Interviewer: What is the target, and where does the antibody sit on it?

Designer: It is ribonuclease P protein component 1 from the Asgard group, part of an enzyme that processes transfer RNA. The site is a face of strands bordered by loops and helices. All structures and outcomes here are model predictions, and experiments might show otherwise.

Interviewer: The target sequence is: MTITPRNLIGHELVGLKAHVCDSRDPTLICRSGKIIGESKEMITLDTDTGNVLLPKSVCVFDITLPDRTVVRVDGEYLQGRPEDRLKKRLSRRW

The starting antibody Fv is: VH: EVQLVQSGAEVKKPGASVKVSCKASGYTFTDYAIHWVRQAPGQGLEWIGYINPANGFKTYRRKFQGRVTMTADTSTSTVYMELSSLRSEDTAVYYCAREQRYFRRYYYFDYWGQGTLVTVSS VL: DVQVTQSPSSLSASVGDRVTITCRSSQSIDFSFFINGLSWYLHKPGKAPQLLIYEISNRYSGVPDRFSGSGSGTDFTLTISSLQPEDFATYYCQQLFPSTWTFGQGTKVEIK

Backbone model:
């Protein structure tokens, strides 16, 4: 399935490039690199200065898709596994 | 006082390139992204892309990919936008604008440059 | 592809008139999980655009009380309760969605 802005929340994030454009923790702003790991609540980013562990809930990400499209996503909507994020999205619409 | 001051008007021939500058003052340059927006004669505003001066992260609207390059010089607090392979339809006033952000809510352009007219004619 | 459509494209009005401009996104609510800020700008020829309203209904610093914004979902409105001479301009709504900052085509408010 091709990754698009519409299906990103249901897609695994490992392999995508991410840039932290905003965060409650100012020290995380402008962290940028390839996503190399993902847990329920964290993203591991491979940056120029080493691996950085990012709490999803405190970050807003600019995520680069394979077609070079960049999508700004609130990290709160990226919490959990892809299938669980899809359930969460459907629940919030109700 | 926040100010964004742009370079002067340019006249170019089709196929040339133009480089417009936007010098920021009155705030911490690396704390805010700078966007570029243009307005062709008789048209509305069109977003081109942005650059984050802190780390050089940038993204461009798809239609400009391959023709636009944005750079930042932190020593002079200046952002540049270069548009190549100019066509007559690139004739427009080009604006730089600062993106204010407020976590999870407020992503708007609070300060704008005065605009730079770029005219492409044979 | 997301389009943002303003209505009307232009209008003629007199000082003191109530003016209403609408902004509608062409895309459905299924983009609701993305950052979705809606702002309104005023633009006069030869001048830089000026921010009026951010996040639907918040007036930017120094913006007069006659300007108000409202809306939800895909439909948003800018209202000028009593038009003043300095309000004759083109108004733009702007929306981040999903990967681009998209402006409406503009609404020109002209003196009658």

How do we tell the chains apart?

Designer: HC and LC mark the antibody's heavy and light chains; unprefixed residues are the target's. Numbering runs sequentially along each chain.

Interviewer: The first trial combines HC Phe103→Gly, LC Phe33→Asp and LC Phe34→Leu. The first ring lies against Asp22 through Arg24, Val58 and Val60; the second against Ile9, Tyr77 and Arg89; the third against Pro5 and Val71 through Val73. Does the modelled complex tighten or loosen?

Designer: It loosens, and the antibody can't be placed reliably. Losing three aromatic rings probably removes too much buried surface, though no single substitution can be blamed.

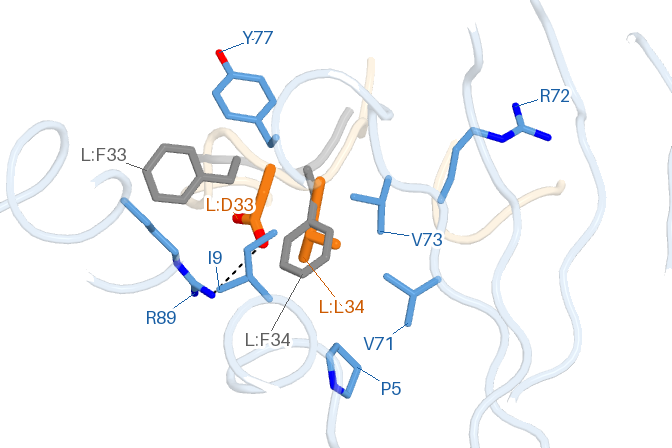
LC Phe33→Asp and LC Phe34→Leu, with old side chains gray, new ones orange, and target residues including Pro5, Ile9 and Tyr77 blue. Throughout, dashed lines are the polar contacts of just the one model drawn; some don't hold up in repeat predictions, and the text doesn't count them.

Interviewer: Next come HC Phe103→Arg, LC Ile29→Ala and LC Phe33→Gln, replacing two of those rings and an isoleucine with no lasting target contact. Is this a stronger predicted partner than the running best?

Designer: No, an equivalent one, so the start stays. Of the new residues, only LC Gln33 even grazes the target, at Tyr77. HC Arg104 shifts toward Asp22 and Arg24, and HC Tyr107 meets Arg72, which may compensate.

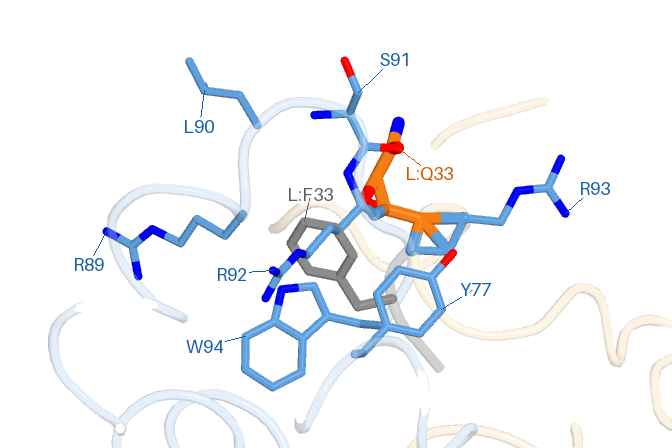
LC Phe33→Gln, with target Tyr77 and Arg89 through Trp94.

Interviewer: Take HC Thr59→Ile, LC Asp30→Gln and LC Ile35→Phe. The threonine touches Val70, the aspartate's backbone hydrogen-bonds to Arg89, and the isoleucine touches Arg72. Does this variant bind less well?

Designer: No, it is predicted to bind about as well, and isn't kept. HC Ile59 adds Asp62, LC Gln30 meets Trp94, and LC Phe35 covers Val60, Arg72 and Asp74. Salt bridges to Asp67 and Glu76 disappear, perhaps cancelling those gains.

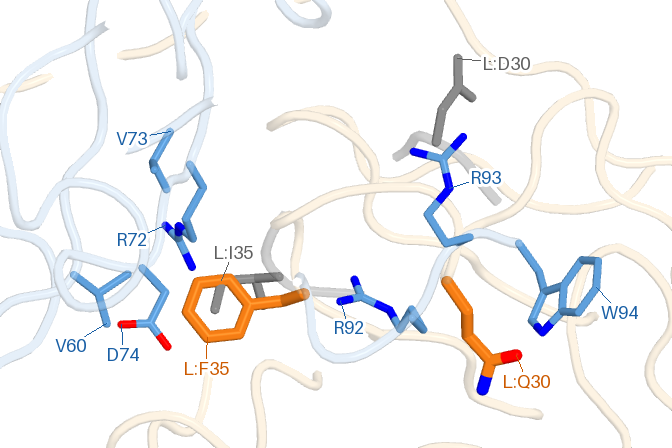
LC Ile35→Phe and LC Asp30→Gln, with target Val60, Arg72, Asp74 and Trp94.

Interviewer: Is LC Phe34→Leu neutral on its own, removing the ring from Pro5 and Val71 through Val73?

Designer: Yes, neutral in the model, so the start remains. Leucine only brushes those residues, but LC Ser32 reaches Tyr77 and LC Phe33 forms a backbone hydrogen bond with Asp74. The loop seems able to adjust.

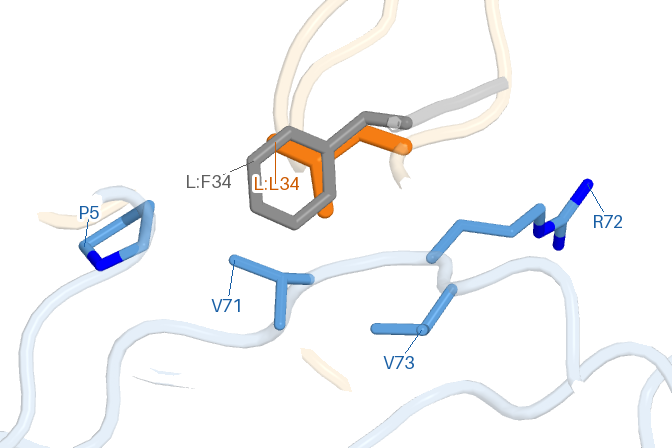
LC Phe34→Leu, with target Pro5, Val71, Arg72 and Val73.

Interviewer: Now HC Arg104→Tyr, HC Tyr107→Met and LC Phe31→Met. The arginine pairs with Asp74 and Glu76 and bonds to Ser57's backbone, while sitting near the like charge of Arg24. The tyrosine hydrogen-bonds to Asp22; the phenylalanine skims Arg6 and Arg93. Tighter or looser?

Designer: Neither; the modelled complex is about as tight, and nothing carries forward. HC Tyr104 hydrogen-bonds to Arg24 and, through its backbone, Asp22. HC Met107 loses its hold, and LC Met31 stays peripheral. A gain may be masking a loss.

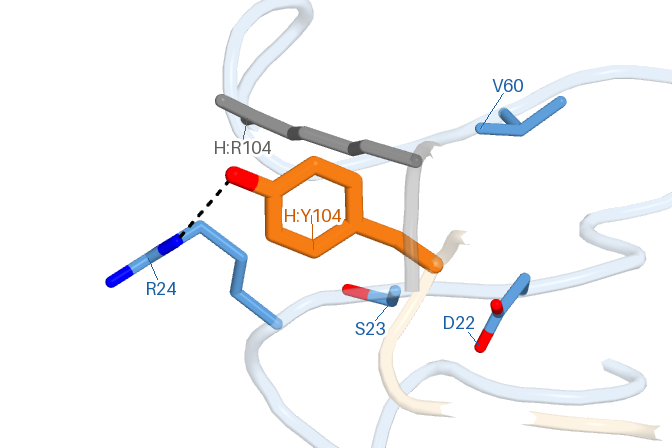
HC Arg104→Tyr, with target Asp22, Ser23, Arg24 and Val60, the old binder overlaid on the new pose.

Interviewer: HC Arg101→Pro removes a salt bridge to Asp22, a hydrogen bond to Cys21's backbone and contact with Ile29. Does the target get a stronger partner?

Designer: No, a comparable one by prediction, and the start stands. Proline hardly reaches Asp22; the contacts don't explain why that costs so little.

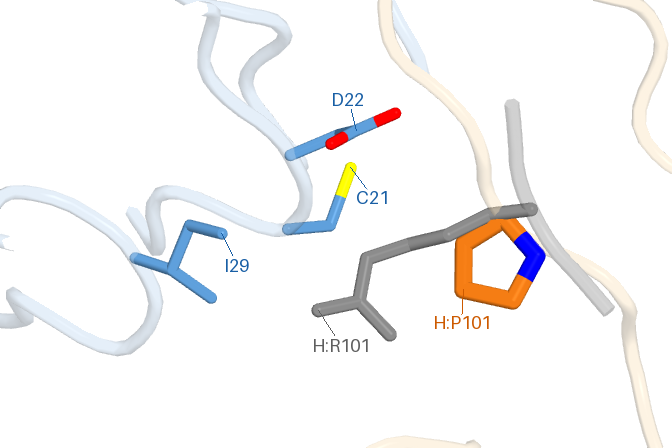
HC Arg101→Pro, with target Cys21, Asp22 and Ile29.

Interviewer: HC Asn52→Tyr changes a residue in the CDR-H2 loop that just grazes His19 and Cys30. Does it bind less well?

Designer: No, it is predicted to bind better, and becomes the running best. Tyrosine rests against His19, Cys21 and Cys30 and hydrogen-bonds to Cys21's backbone. In this design, its longer reach probably fills space that asparagine leaves open.

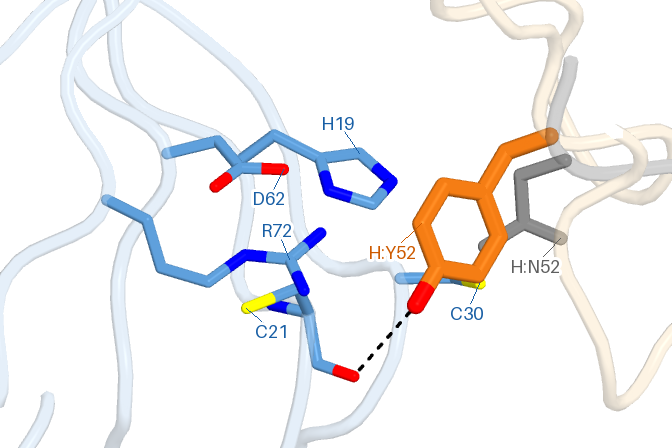
HC Asn52→Tyr, with target His19, Cys21 and Cys30.

Interviewer: LC Ser32→Lys replaces a CDR-L1 residue with no stable target contact. Is that neutral?

Designer: No, it's computed to be beneficial, and is kept. Lysine lies against Tyr77, plausibly using its long hydrocarbon stem. Nearby, LC Phe31 gains Arg89, while LC Phe33 gains Leu8 and a backbone bond with Asp74, suggesting a better-seated loop.

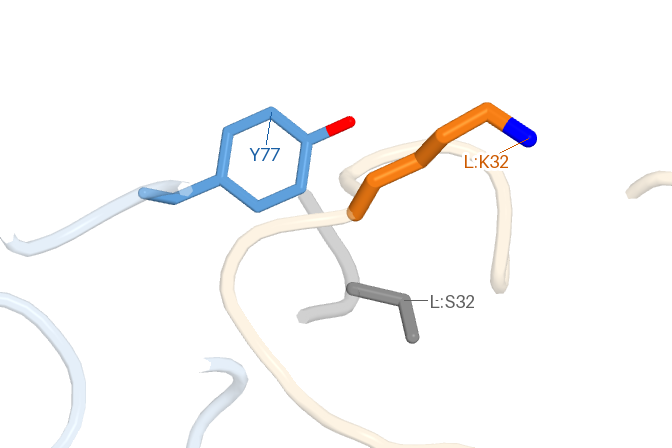
LC Ser32→Lys, with target Tyr77, the old binder overlaid on the new pose.

Interviewer: Consider HC Phe103→Pro, HC Arg104→Tyr and LC Phe31→Met. HC Phe103 covers Asp22 through Arg24, Val58 and Val60; HC Arg104 pairs with Asp74 and Glu76 beside Arg24; LC Phe31 now touches Arg89 and Trp94. Does the complex tighten or loosen?

Designer: It tightens greatly in the model, and all three carry forward. HC Tyr104 takes over the phenylalanine's patch and hydrogen-bonds to Val58's backbone. HC Arg105 engages Asp22 and Asp74, although HC Arg101 loses its salt bridge. Neither the proline nor the methionine holds the target.

The other two substitutions appeared earlier without benefit, so proline may reshape CDR-H3 to suit the tyrosine, or retaining HC Tyr107 may matter. The credit belongs to the combination.

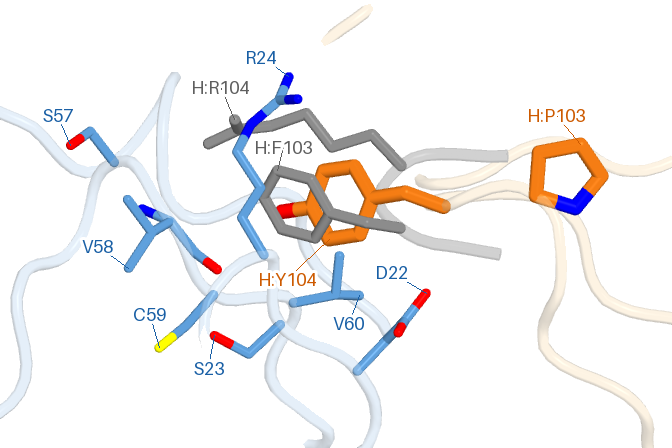
HC Arg104→Tyr and HC Phe103→Pro, with target Asp22 through Arg24 and Ser57 through Val60, the old binder overlaid on the new pose.

Interviewer: HC Asn55→Asp alters a residue that hydrogen-bonds to His19 and Cys30's backbone. A stronger partner?

Designer: No, an equivalent one is expected, so it is set aside. Aspartate keeps the His19 bond and exchanges Cys30 for Ser32, apparently an even trade.

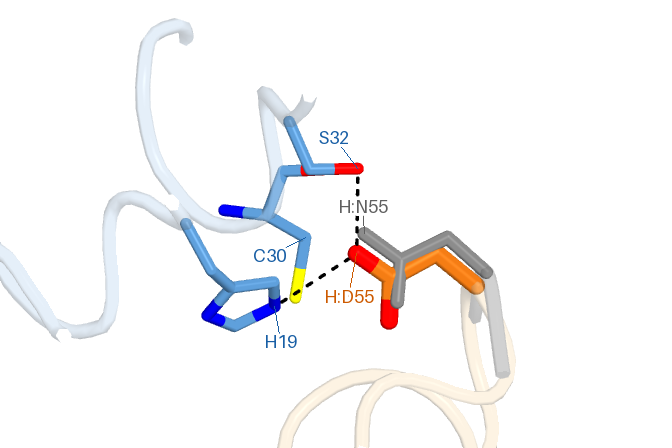
HC Asn55→Asp, with target His19, Cys30 and Ser32.

Interviewer: LC Ile35 now lies against Val60 and Arg72 through Asp74, bonding backbone to backbone with Arg72. Does LC Ile35→Asp bind less well than the running best?

Designer: Yes, far less well in the prediction, and it is dropped. Aspartate keeps no lasting contact, and LC Phe33 leaves Leu8 and Leu78. Burying a negative charge between valines and near Asp74 is probably costly, even with Arg72 close by.

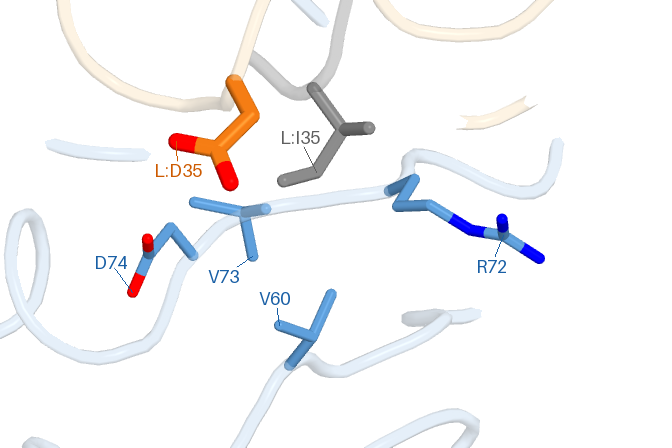
LC Ile35→Asp, with target Val60, Arg72, Val73 and Asp74.

Interviewer: What about HC Phe57→Asp, LC Phe33→Met and LC Ser99→Trp? HC Phe57 covers Lys17, His19, Asp62 and Val70. LC Phe33 nestles among Leu8, Ile9, Val73, Tyr77 and Leu78, and LC Ser99 skims Thr69 through Val71. Is the set neutral?

Designer: No, it's predicted to be highly detrimental, and is discarded. With no dependable pose, I can only suggest causes: lost aromatic surface, repulsion from Asp62, or crowding by tryptophan.

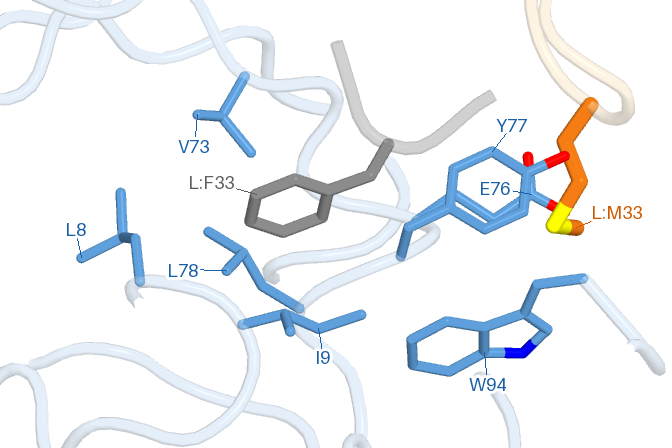
LC Phe33→Met, with target Leu8, Ile9, Val73, Tyr77 and Leu78, the variant overlaid on the earlier pose.

Interviewer: HC Arg105→Asp changes a residue that forms a salt bridge with Asp74 and bonds through its backbone to Asp22. Tighter or looser?

Designer: Much looser in the model, so arginine stays. No trustworthy arrangement emerges. The likely cause is that reversing the charge turns attraction to Asp74 into repulsion.

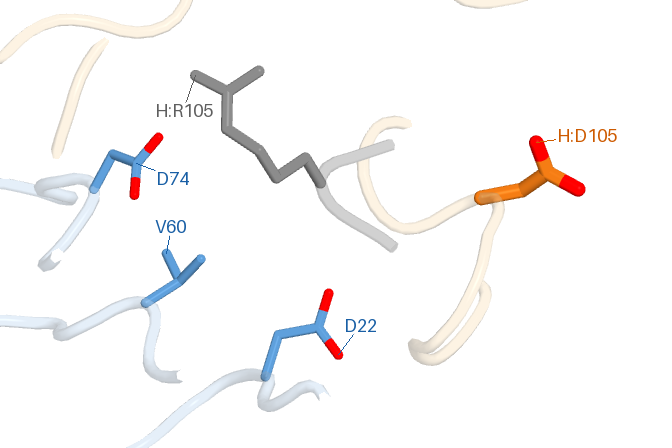
HC Arg105→Asp, with target Asp22, Val60 and Asp74, the variant overlaid on the earlier pose.

Interviewer: HC Tyr52→Ala takes the ring off His19, Cys21 and Cys30. Does that give a stronger partner?

Designer: No, a similar one by computation, and tyrosine stays. Alanine only brushes His19, while HC Asn55 gains Ser32 and LC Ser99 gains Val70. Those contacts may compensate; despite its earlier benefit, the ring seems dispensable in this design.

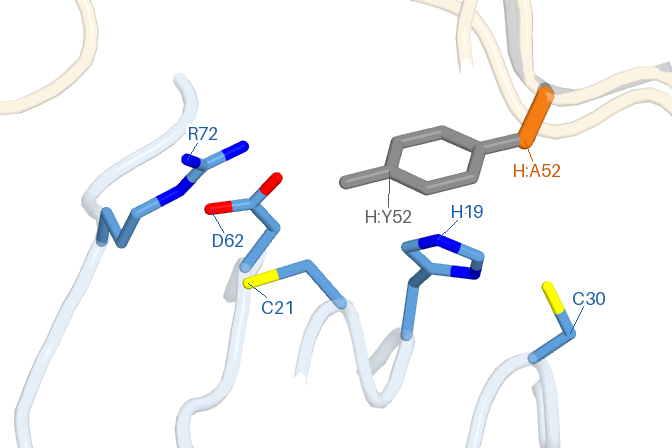
HC Tyr52→Ala, with target His19, Cys21 and Cys30.

Interviewer: HC Tyr52→His, LC Lys32→Gly and LC Ile35→Glu change that same ring, the lysine on Tyr77, and the isoleucine on Val60 and Arg72 through Asp74. Does this variant bind less well?

Designer: Yes, predicted binding falls sharply, and the running best holds. The antibody shifts: HC His52 retains only Cys30, and both new LC residues merely graze Tyr77. Glutamate is the natural suspect, given aspartate's result there, but this trial doesn't isolate it.

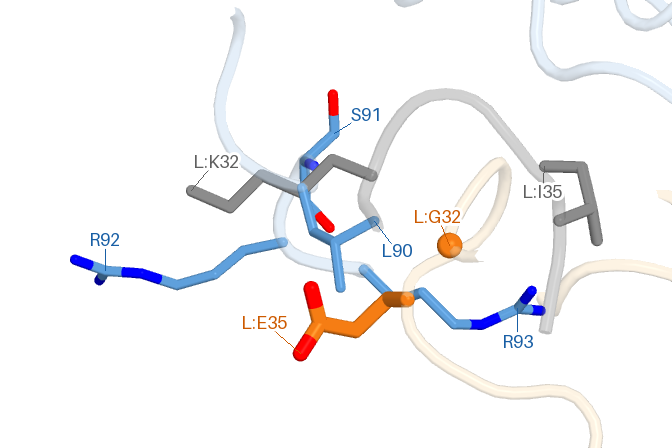
LC Ile35→Glu and LC Lys32→Gly, with target Leu90 through Arg93, the old binder overlaid on the new pose.

Interviewer: HC Tyr50→Asp replaces a hydrogen-bond partner of Asp62. Is it neutral?

Designer: No, it's strongly detrimental in the model, and isn't kept. The antibody's placement becomes uncertain. Aspartate is probably too short to keep the bond, and would face another negative charge.

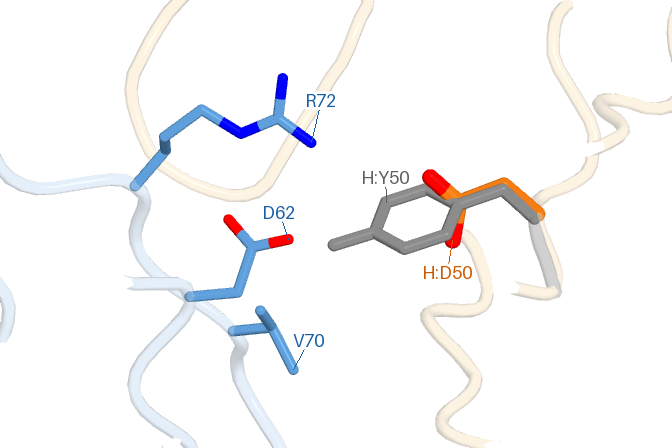
HC Tyr50→Asp, with target Asp62, Val70 and Arg72, the variant overlaid on the earlier pose.

Interviewer: Which design is best overall?

Designer: The one carrying HC Asn52→Tyr, HC Phe103→Pro, HC Arg104→Tyr, LC Phe31→Met and LC Ser32→Lys. It is predicted to bind far better than the start, with a confidently modelled interface.

Its sequence is: VH: EVQLVQSGAEVKKPGASVKVSCKASGYTFTDYAIHWVRQAPGQGLEWIGYIYPANGFKTYRRKFQGRVTMTADTSTSTVYMELSSLRSEDTAVYYCAREQRYPYRYYYFDYWGQGTLVTVSS VL: DVQVTQSPSSLSASVGDRVTITCRSSQSIDMKFFINGLSWYLHKPGKAPQLLIYEISNRYSGVPDRFSGSGSGTDFTLTISSLQPEDFATYYCQQLFPSTWTFGQGTKVEIK

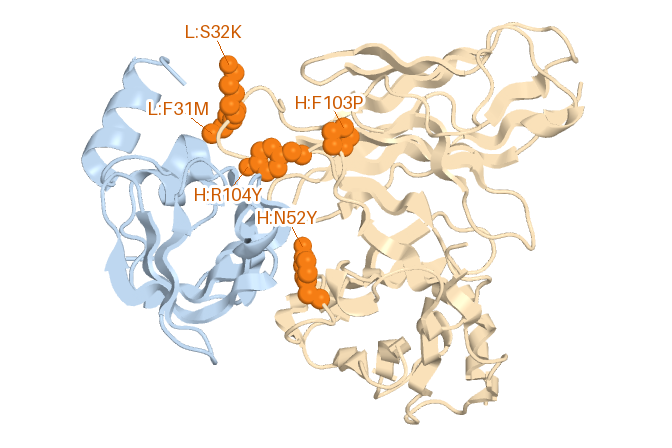
The whole final complex, target pale blue and binder pale orange, with side chains that differ from the start as orange spheres.

Interviewer: What does this target want from a binder?

Designer: The predictions favor a hydrophobic side chain at LC 35 against Val60 and Val73, arginine at HC 105 facing Asp74, and tyrosine at HC 50 reaching Asp62. They also favor lysine at LC 32 on Tyr77, and tyrosine at HC 104 within the combination that includes HC Pro103.

Rings at HC 57 and LC 33 cover broad patches, though neither is tested alone. Tyrosine at HC 52 helps in one setting without being essential later, and HC 55, HC 101 and LC 34 each tolerate the single substitution tried.

Above all, the predictions favor keeping acidic side chains away from HC 50, HC 105 and LC 35, and avoiding the removal of too many interface rings at once.